# Mutating a minibinder against thioredoxin domain-containing protein 17

The binder covers a patch of thioredoxin domain-containing protein 17 from Anoplura (sucking lice) formed by an exposed, largely hydrophobic loop and parts of two helices. Every structure and binding effect described here comes from computation rather than experiment.

Target sequence: MITHHKVDGYENFLKLLGIIDCKGTVILYFCGSPNPVGLSWNPKCNRSGPIVHSVLKKNERKNFHFVHVGVGTYNEWNDPFCPFKTHKDIQLKHLPTIIYWRKPTRLCGTECCDQEKVNQMIENLP

Starting binder, 94 residues: EKFKIKSEEDIEKLLKLLQELYEKASEIIEEEGIEDENEIWKIIKELVSEEKEKYDFDEEFAEFLISVVFNMIEDGYSDEYLKELLKKYREVKN

The two are predicted to dock like this:
Amino acid sequence: MITHHKVDGYENFLKLLGIIDCKGTVILYFCGSPNPVGLSWNPKCNRSGPIVHSVLKKNERKNFHFVHVGVGTYNEWNDPFCPFKTHKDIQLKHLPTIIYWRKPTRLCGTECCDQEKVNQMIENLP
Amino acid sequence: EKFKIKSEEDIEKLLKLLQELYEKASEIIEEEGIEDENEIWKIIKELVSEEKEKYDFDEEFAEFLISVVFNMIEDGYSDEYLKELLKKYREVKN
């Protein structure tokens, strides 16, 4: 069963990651933070969301943690000191980004809108 | 004091505003050959800032409008979907 988490902001992300890191497979999905109606300021995030969730539904029997992370507003993301960009193991360069935590595998930007690439990542989880 | 969506008339006015912002931003982007997303965002922000002075939008609502127009430029939205977003914003913020 997939354990879904939703966090917004770097401090909340670090807190959650610290709790779940030792508990199995973790997939991180980074997006521009949603506005009150649930729409991200980043169009690629809005396009990728339905695709990612469709793949998760097809794989709902697999055991892993899926973490939807809001990285902040447009201005927070584009701040040169955005902590998601400087974190030694995350080092985000694009939104959206999907990371197989503690593995070199990630999908960046429009790759997260490619259902085959998202499928490949999730289906190959142990 | 600050603008809030209160009625269907407000929604219709905002729908027209979104279409105008989209058209103005698209014209500037095309005429200047702008491809960079940060420059696109800046153009939209400047156009919304002019409207913010007129309507007295708060920062959160102004950012919402910028985000909607940015998504309209990148992916296109139907008038019906834009209306749904505005109605949902009213429901969440009222």

On helix 2 of the binder, E37 forms a salt bridge with target K44, N38 hydrogen-bonds to target Y74, and W41 lies against the target's W41 and Y74. Helix 3 runs from target N35 to R47, while helix 4 covers target P36 and V37. Each mutant is built on the current lead, initially this design, and compared with it. Mutations always refer to binder residues.

## E37K/D75Y/Y89R

E37K/D75Y/Y89R is predicted to weaken binding to the target greatly, and is discarded. No reliable pose emerges, so only the original contacts offer clues. E37 and D75 pair with target K44 and R47, and Y89 covers target P36 and V37. Removing both acids and putting a charge near hydrophobic residues could each contribute.

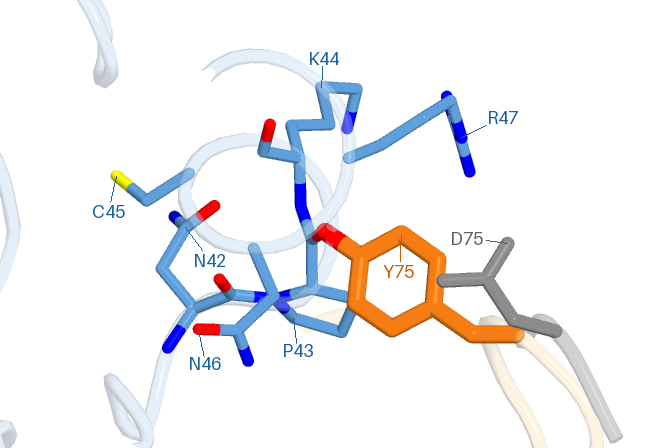
D75Y laid onto the earlier pose near target P43, K44 and R47, with the old side chain gray, the new one orange and target residues blue. Each close-up shows one of several predicted models, with close polar atoms joined by dashes; some don't hold up in repeat predictions, and the text doesn't count them.

## L15H/N38H/E60K

If we introduce L15H/N38H/E60K, what we expect to see is looser binding, so the lead stands. H38 keeps the hydrogen bond to target Y74, position 15 makes no lasting contact, and K60 gives up a marginal one with target P36. Binder L85 gains packing on target L39, but the E37 salt bridge, K88's hydrogen bond to the target V37 backbone and K93's contact with target P36 disappear. No single mutation can be blamed.

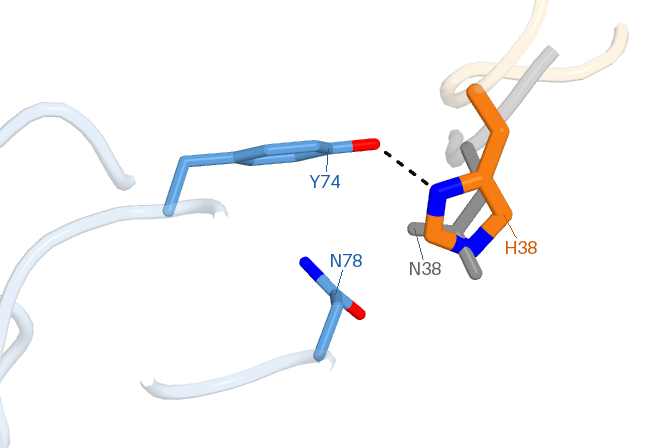
N38H beside target Y74 and N78.

## F64E/F70L/L85F

Following F64E/F70L/L85F, predicted binding is sharply reduced, and the mutant is dropped without a dependable pose. In the lead, F64 rests on target N35 and V37, F70 rests on target P43, and L85 grazes target V37 and L39. Losing two aromatic faces while enlarging a neighbouring side chain may spoil the fit.

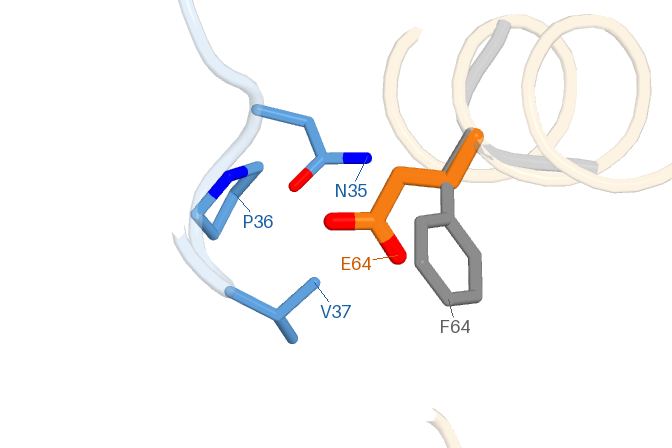
F64E superimposed on the earlier pose, with target N35, P36 and V37.

## S67V

S67V strengthens predicted binding and becomes the current lead. Serine at this helix 3 position touches only target W41, whereas valine also reaches target L39. Replacing a hydroxyl with a small hydrophobic branch probably suits these two nonpolar neighbours, even though binder F64 loses contact with target N35 and binder Y89 with target P36.

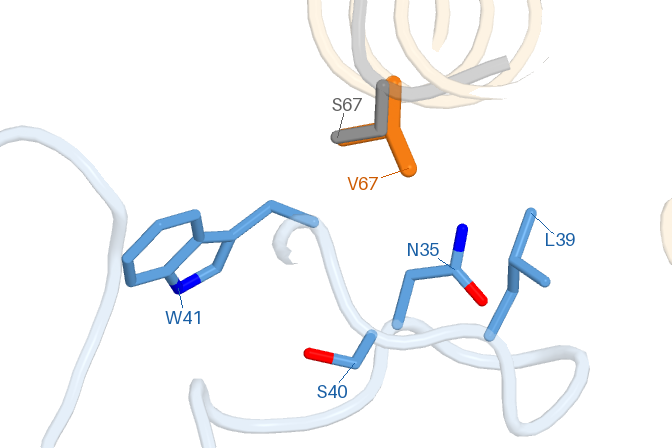
S67V beside target L39 and W41.

## N71Y/E74N/L85N

With N71Y/E74N/L85N, we expect much looser binding, and the lead is retained. The mutant cannot be placed with confidence. Binder N71 normally hydrogen-bonds to the target's S40 backbone and N46, and joins E74 against target P43. A bulky tyrosine is unlikely to reproduce that geometry, although shortening E74 or making position 85 polar may also matter.

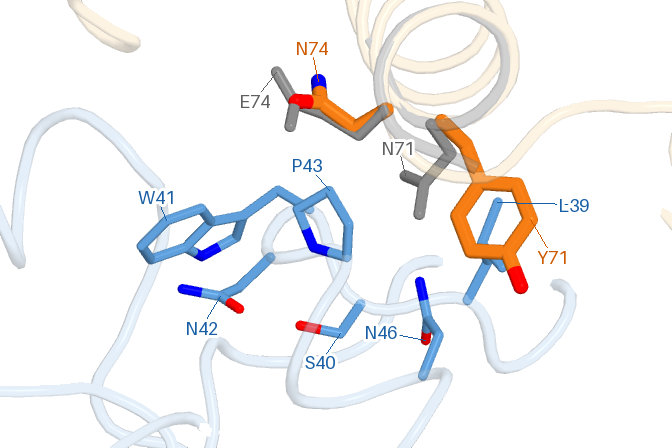
N71Y and E74N overlaid on the earlier pose, near target S40, P43 and N46.

## K88T

Following K88T, modelled binding is reduced, and lysine stays. Both side chains lie against target V37 from helix 4, so the contacts do not explain the difference. Lysine's length or charge may be what is missed.

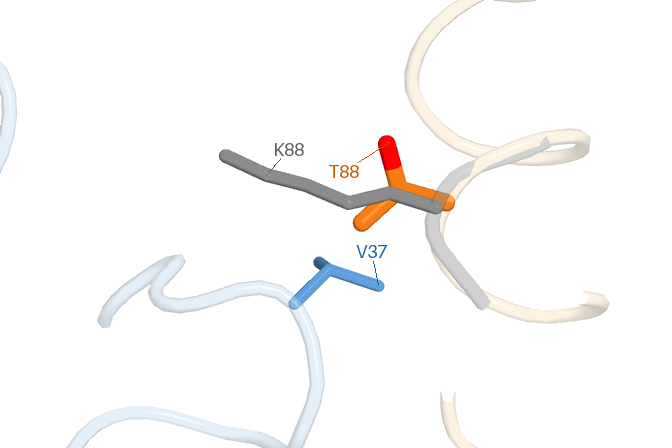
K88T next to target V37.

## Y77T

Y77T is predicted to weaken binding and is not kept. From a binder loop, tyrosine brushes target L39 and N46, while threonine holds no contact. The ring may shelter the edge of the interface or support the binder's own fold.

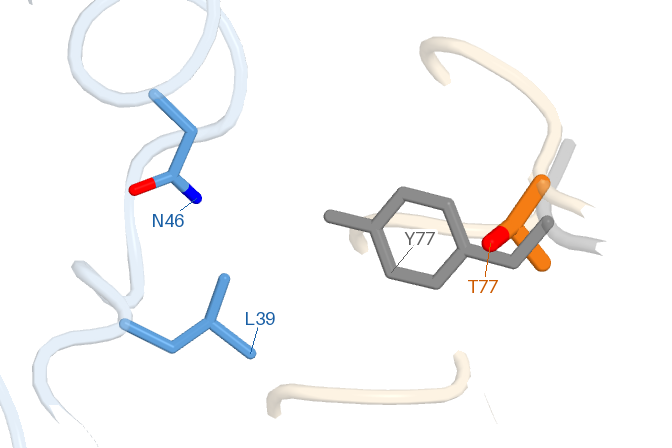
Y77T with target L39 and N46.

## F64W

If we introduce F64W, the prediction is far looser binding, so F64 remains. Both rings meet target V37, leaving no obvious cause in the contacts. The larger indole may simply fit poorly at this point on helix 3.

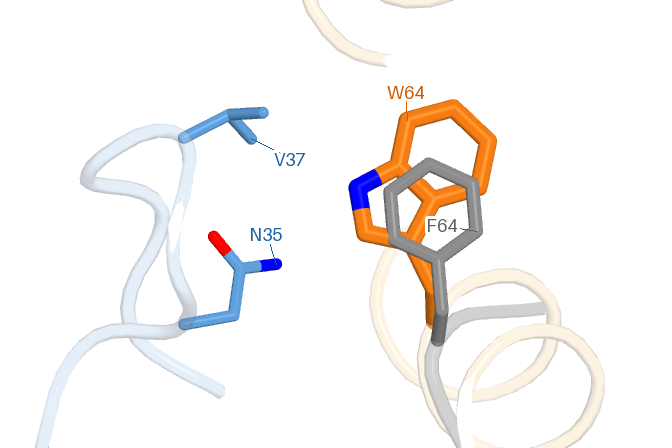
F64W near target N35 and V37.

## F64D

Following F64D, computed binding is greatly reduced, and the lead is unchanged. Aspartate trades packing on target V37 for a hydrogen bond to target N35. Binder Y89 also bonds to N35, while the E37 salt bridge is lost. The new polar contacts apparently cannot replace a well-fitted hydrophobic ring.

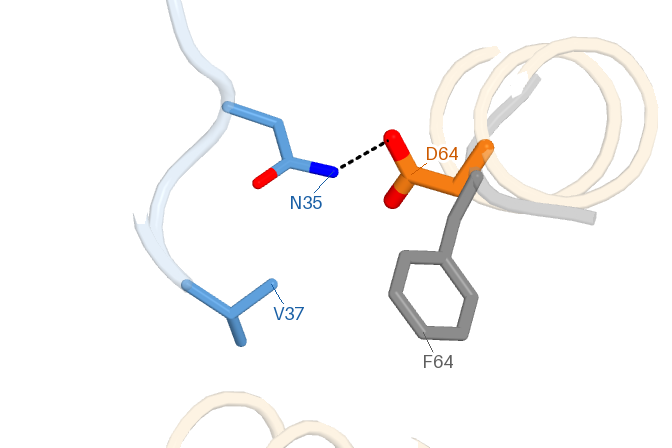
F64D near target N35 and V37.

## K88F

K88F markedly weakens predicted binding and is set aside, with no credible pose. Although lysine lies against the hydrophobic target V37, a rigid ring seems a poor substitute for its slender, flexible chain.

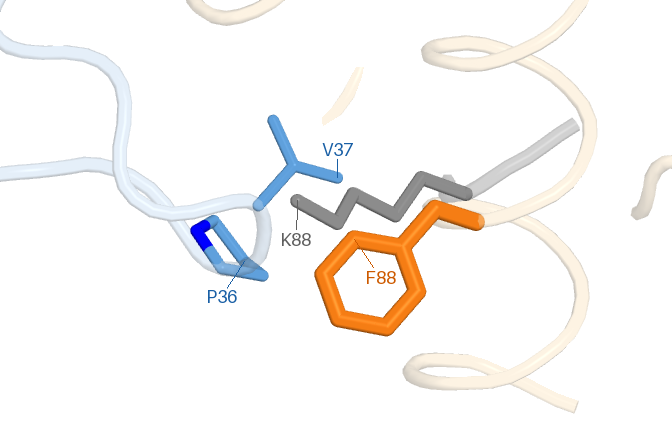
K88F placed on the earlier pose, beside target P36 and V37.

## L17V/N38H/K87R

On introducing L17V/N38H/K87R, we see tighter predicted binding, and all three mutations enter the lead. H38 preserves asparagine's hydrogen bond to target Y74, and neither position 17 nor 87 holds a target contact before or after. The contacts therefore leave the gain unexplained. N38H also appears in the less favourable L15H/N38H/E60K, so it cannot be credited alone.

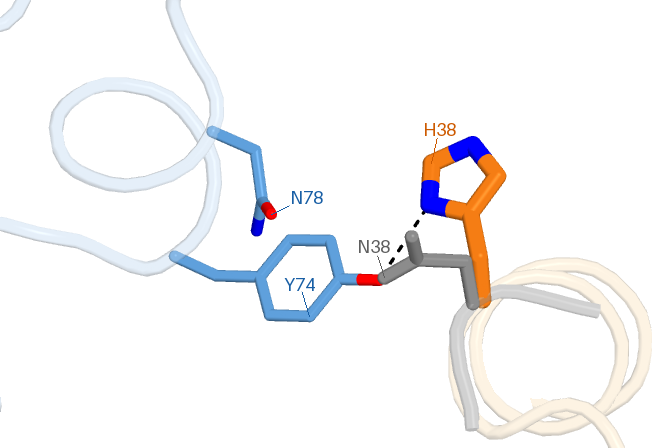
N38H with target Y74 and N78.

## K88E

Following K88E, predicted binding is strongly reduced, and the mutation is rejected. In the current lead, K88 both touches target V37 and hydrogen-bonds to its backbone. Glutamate keeps the packing but loses the bond, plausibly because it cannot donate to a carbonyl. A new contact between binder N71 and target L39 does not compensate.

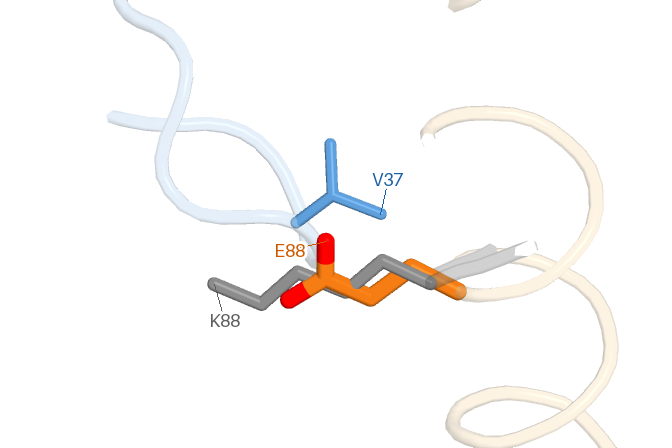
K88E beside target V37.

## W41Y/V67I/F70V

W41Y/V67I/F70V is expected to weaken binding greatly, so the lead holds. Binder Y41 still meets target Y74 but no longer target W41. I67 retains target L39 and W41, V70 retains target P43, and binder E74 gains a salt bridge to target R47. The lost contact between tryptophans is a plausible cause, though the mutations are not separated.

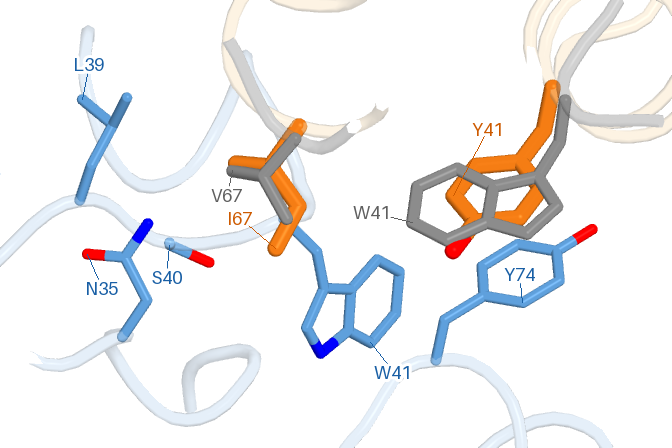
V67I and W41Y among target L39, W41 and Y74.

## F64R/D75E/Y77M

With F64R/D75E/Y77M, what we predict is much looser binding, and none is carried forward. R64 loses target V37, M77 grazes target L39 but no longer N46, and E75 keeps the target R47 salt bridge while adding contact with P43. Elsewhere, binder Y89 bonds to target N35 and binder K93 leaves target P36. The result agrees with the other replacements of F64, without isolating that position.

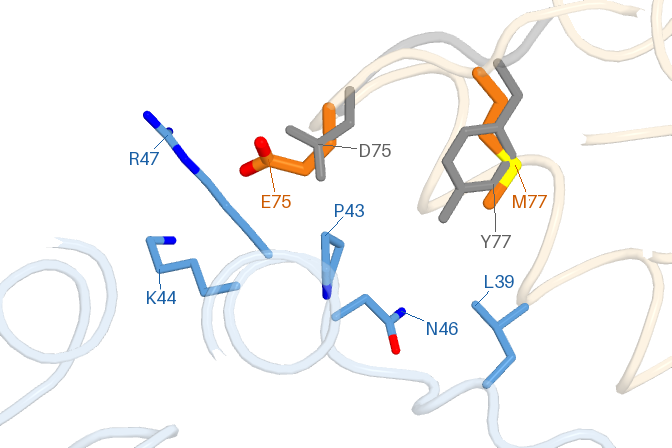
D75E and Y77M near target L39, P43, N46 and R47.

## Y89W

Following Y89W, predicted binding is enhanced, and this mutant becomes the current lead. Tyrosine at this helix 4 position touches only target V37, whereas tryptophan spans P36 and V37, and binder V92 regains contact with target P36. The broader ring probably covers this nonpolar stretch more completely.

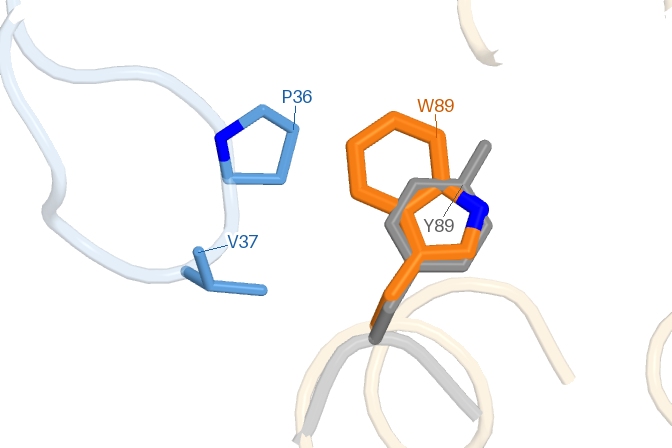
Y89W against target P36 and V37.

## K93M

K93M leaves predicted binding essentially unchanged and is not adopted. Methionine reaches target P36, where lysine has no persistent contact in the lead, and binder K88 recovers its backbone hydrogen bond to target V37. Added contacts at this margin seem to bring little.

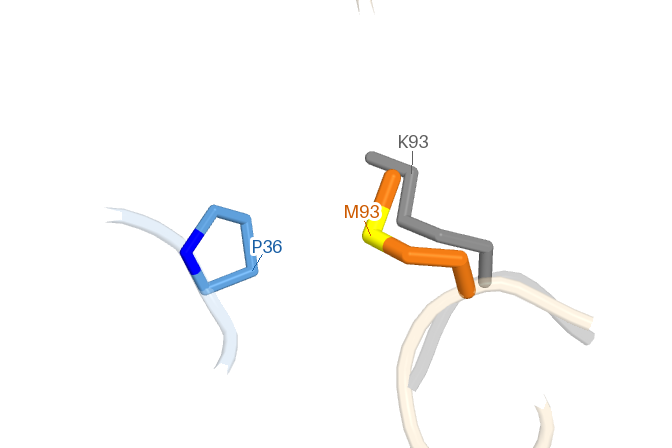
K93M beside target P36.

## What the target wants from a binder

The best design carries L17V/N38H/S67V/K87R/Y89W. It has a confidently modelled interface and is predicted to bind far better than the starting design.

Final sequence: EKFKIKSEEDIEKLLKVLQELYEKASEIIEEEGIEDEHEIWKIIKELVSEEKEKYDFDEEFAEFLIVVVFNMIEDGYSDEYLKELLRKWREVKN

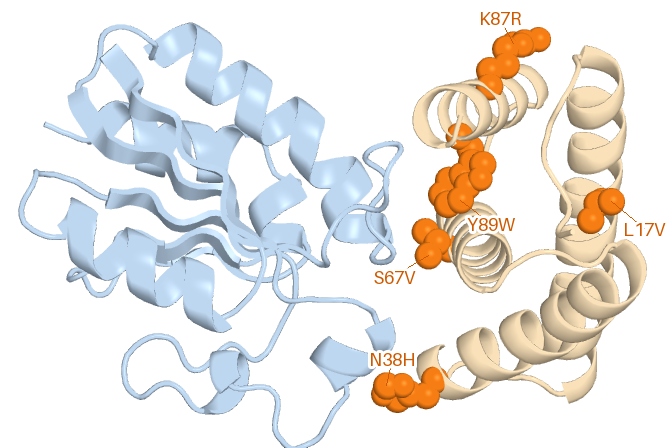
The final complex, with the target pale blue, the binder pale orange and side chains that differ from the start as orange spheres.

The predictions favor closely fitted hydrophobic cover for the target loop. On the binder, this means valine at 67 against target L39 and W41, tryptophan at 89 with V92 over target P36 and V37, and phenylalanine at 64 on target V37. Lysine is preferred at 88, and tyrosine at the peripheral position 77.

They also support keeping binder W41 against target W41 and Y74, F70 and E74 on target P43, N71 bonded to target S40 and N46, and an acid at 75 facing target R47, although these positions are changed only in combination. Either asparagine or histidine at 38 can bond to target Y74, and the final H38 also touches target N78.

The changes to avoid, according to these predictions, are a charge or a larger ring at 64, a short, aromatic or acidic residue at 88, and trimming Y77 to threonine. An extra hydrogen bond or salt bridge appears to be a poor exchange for lost hydrophobic packing.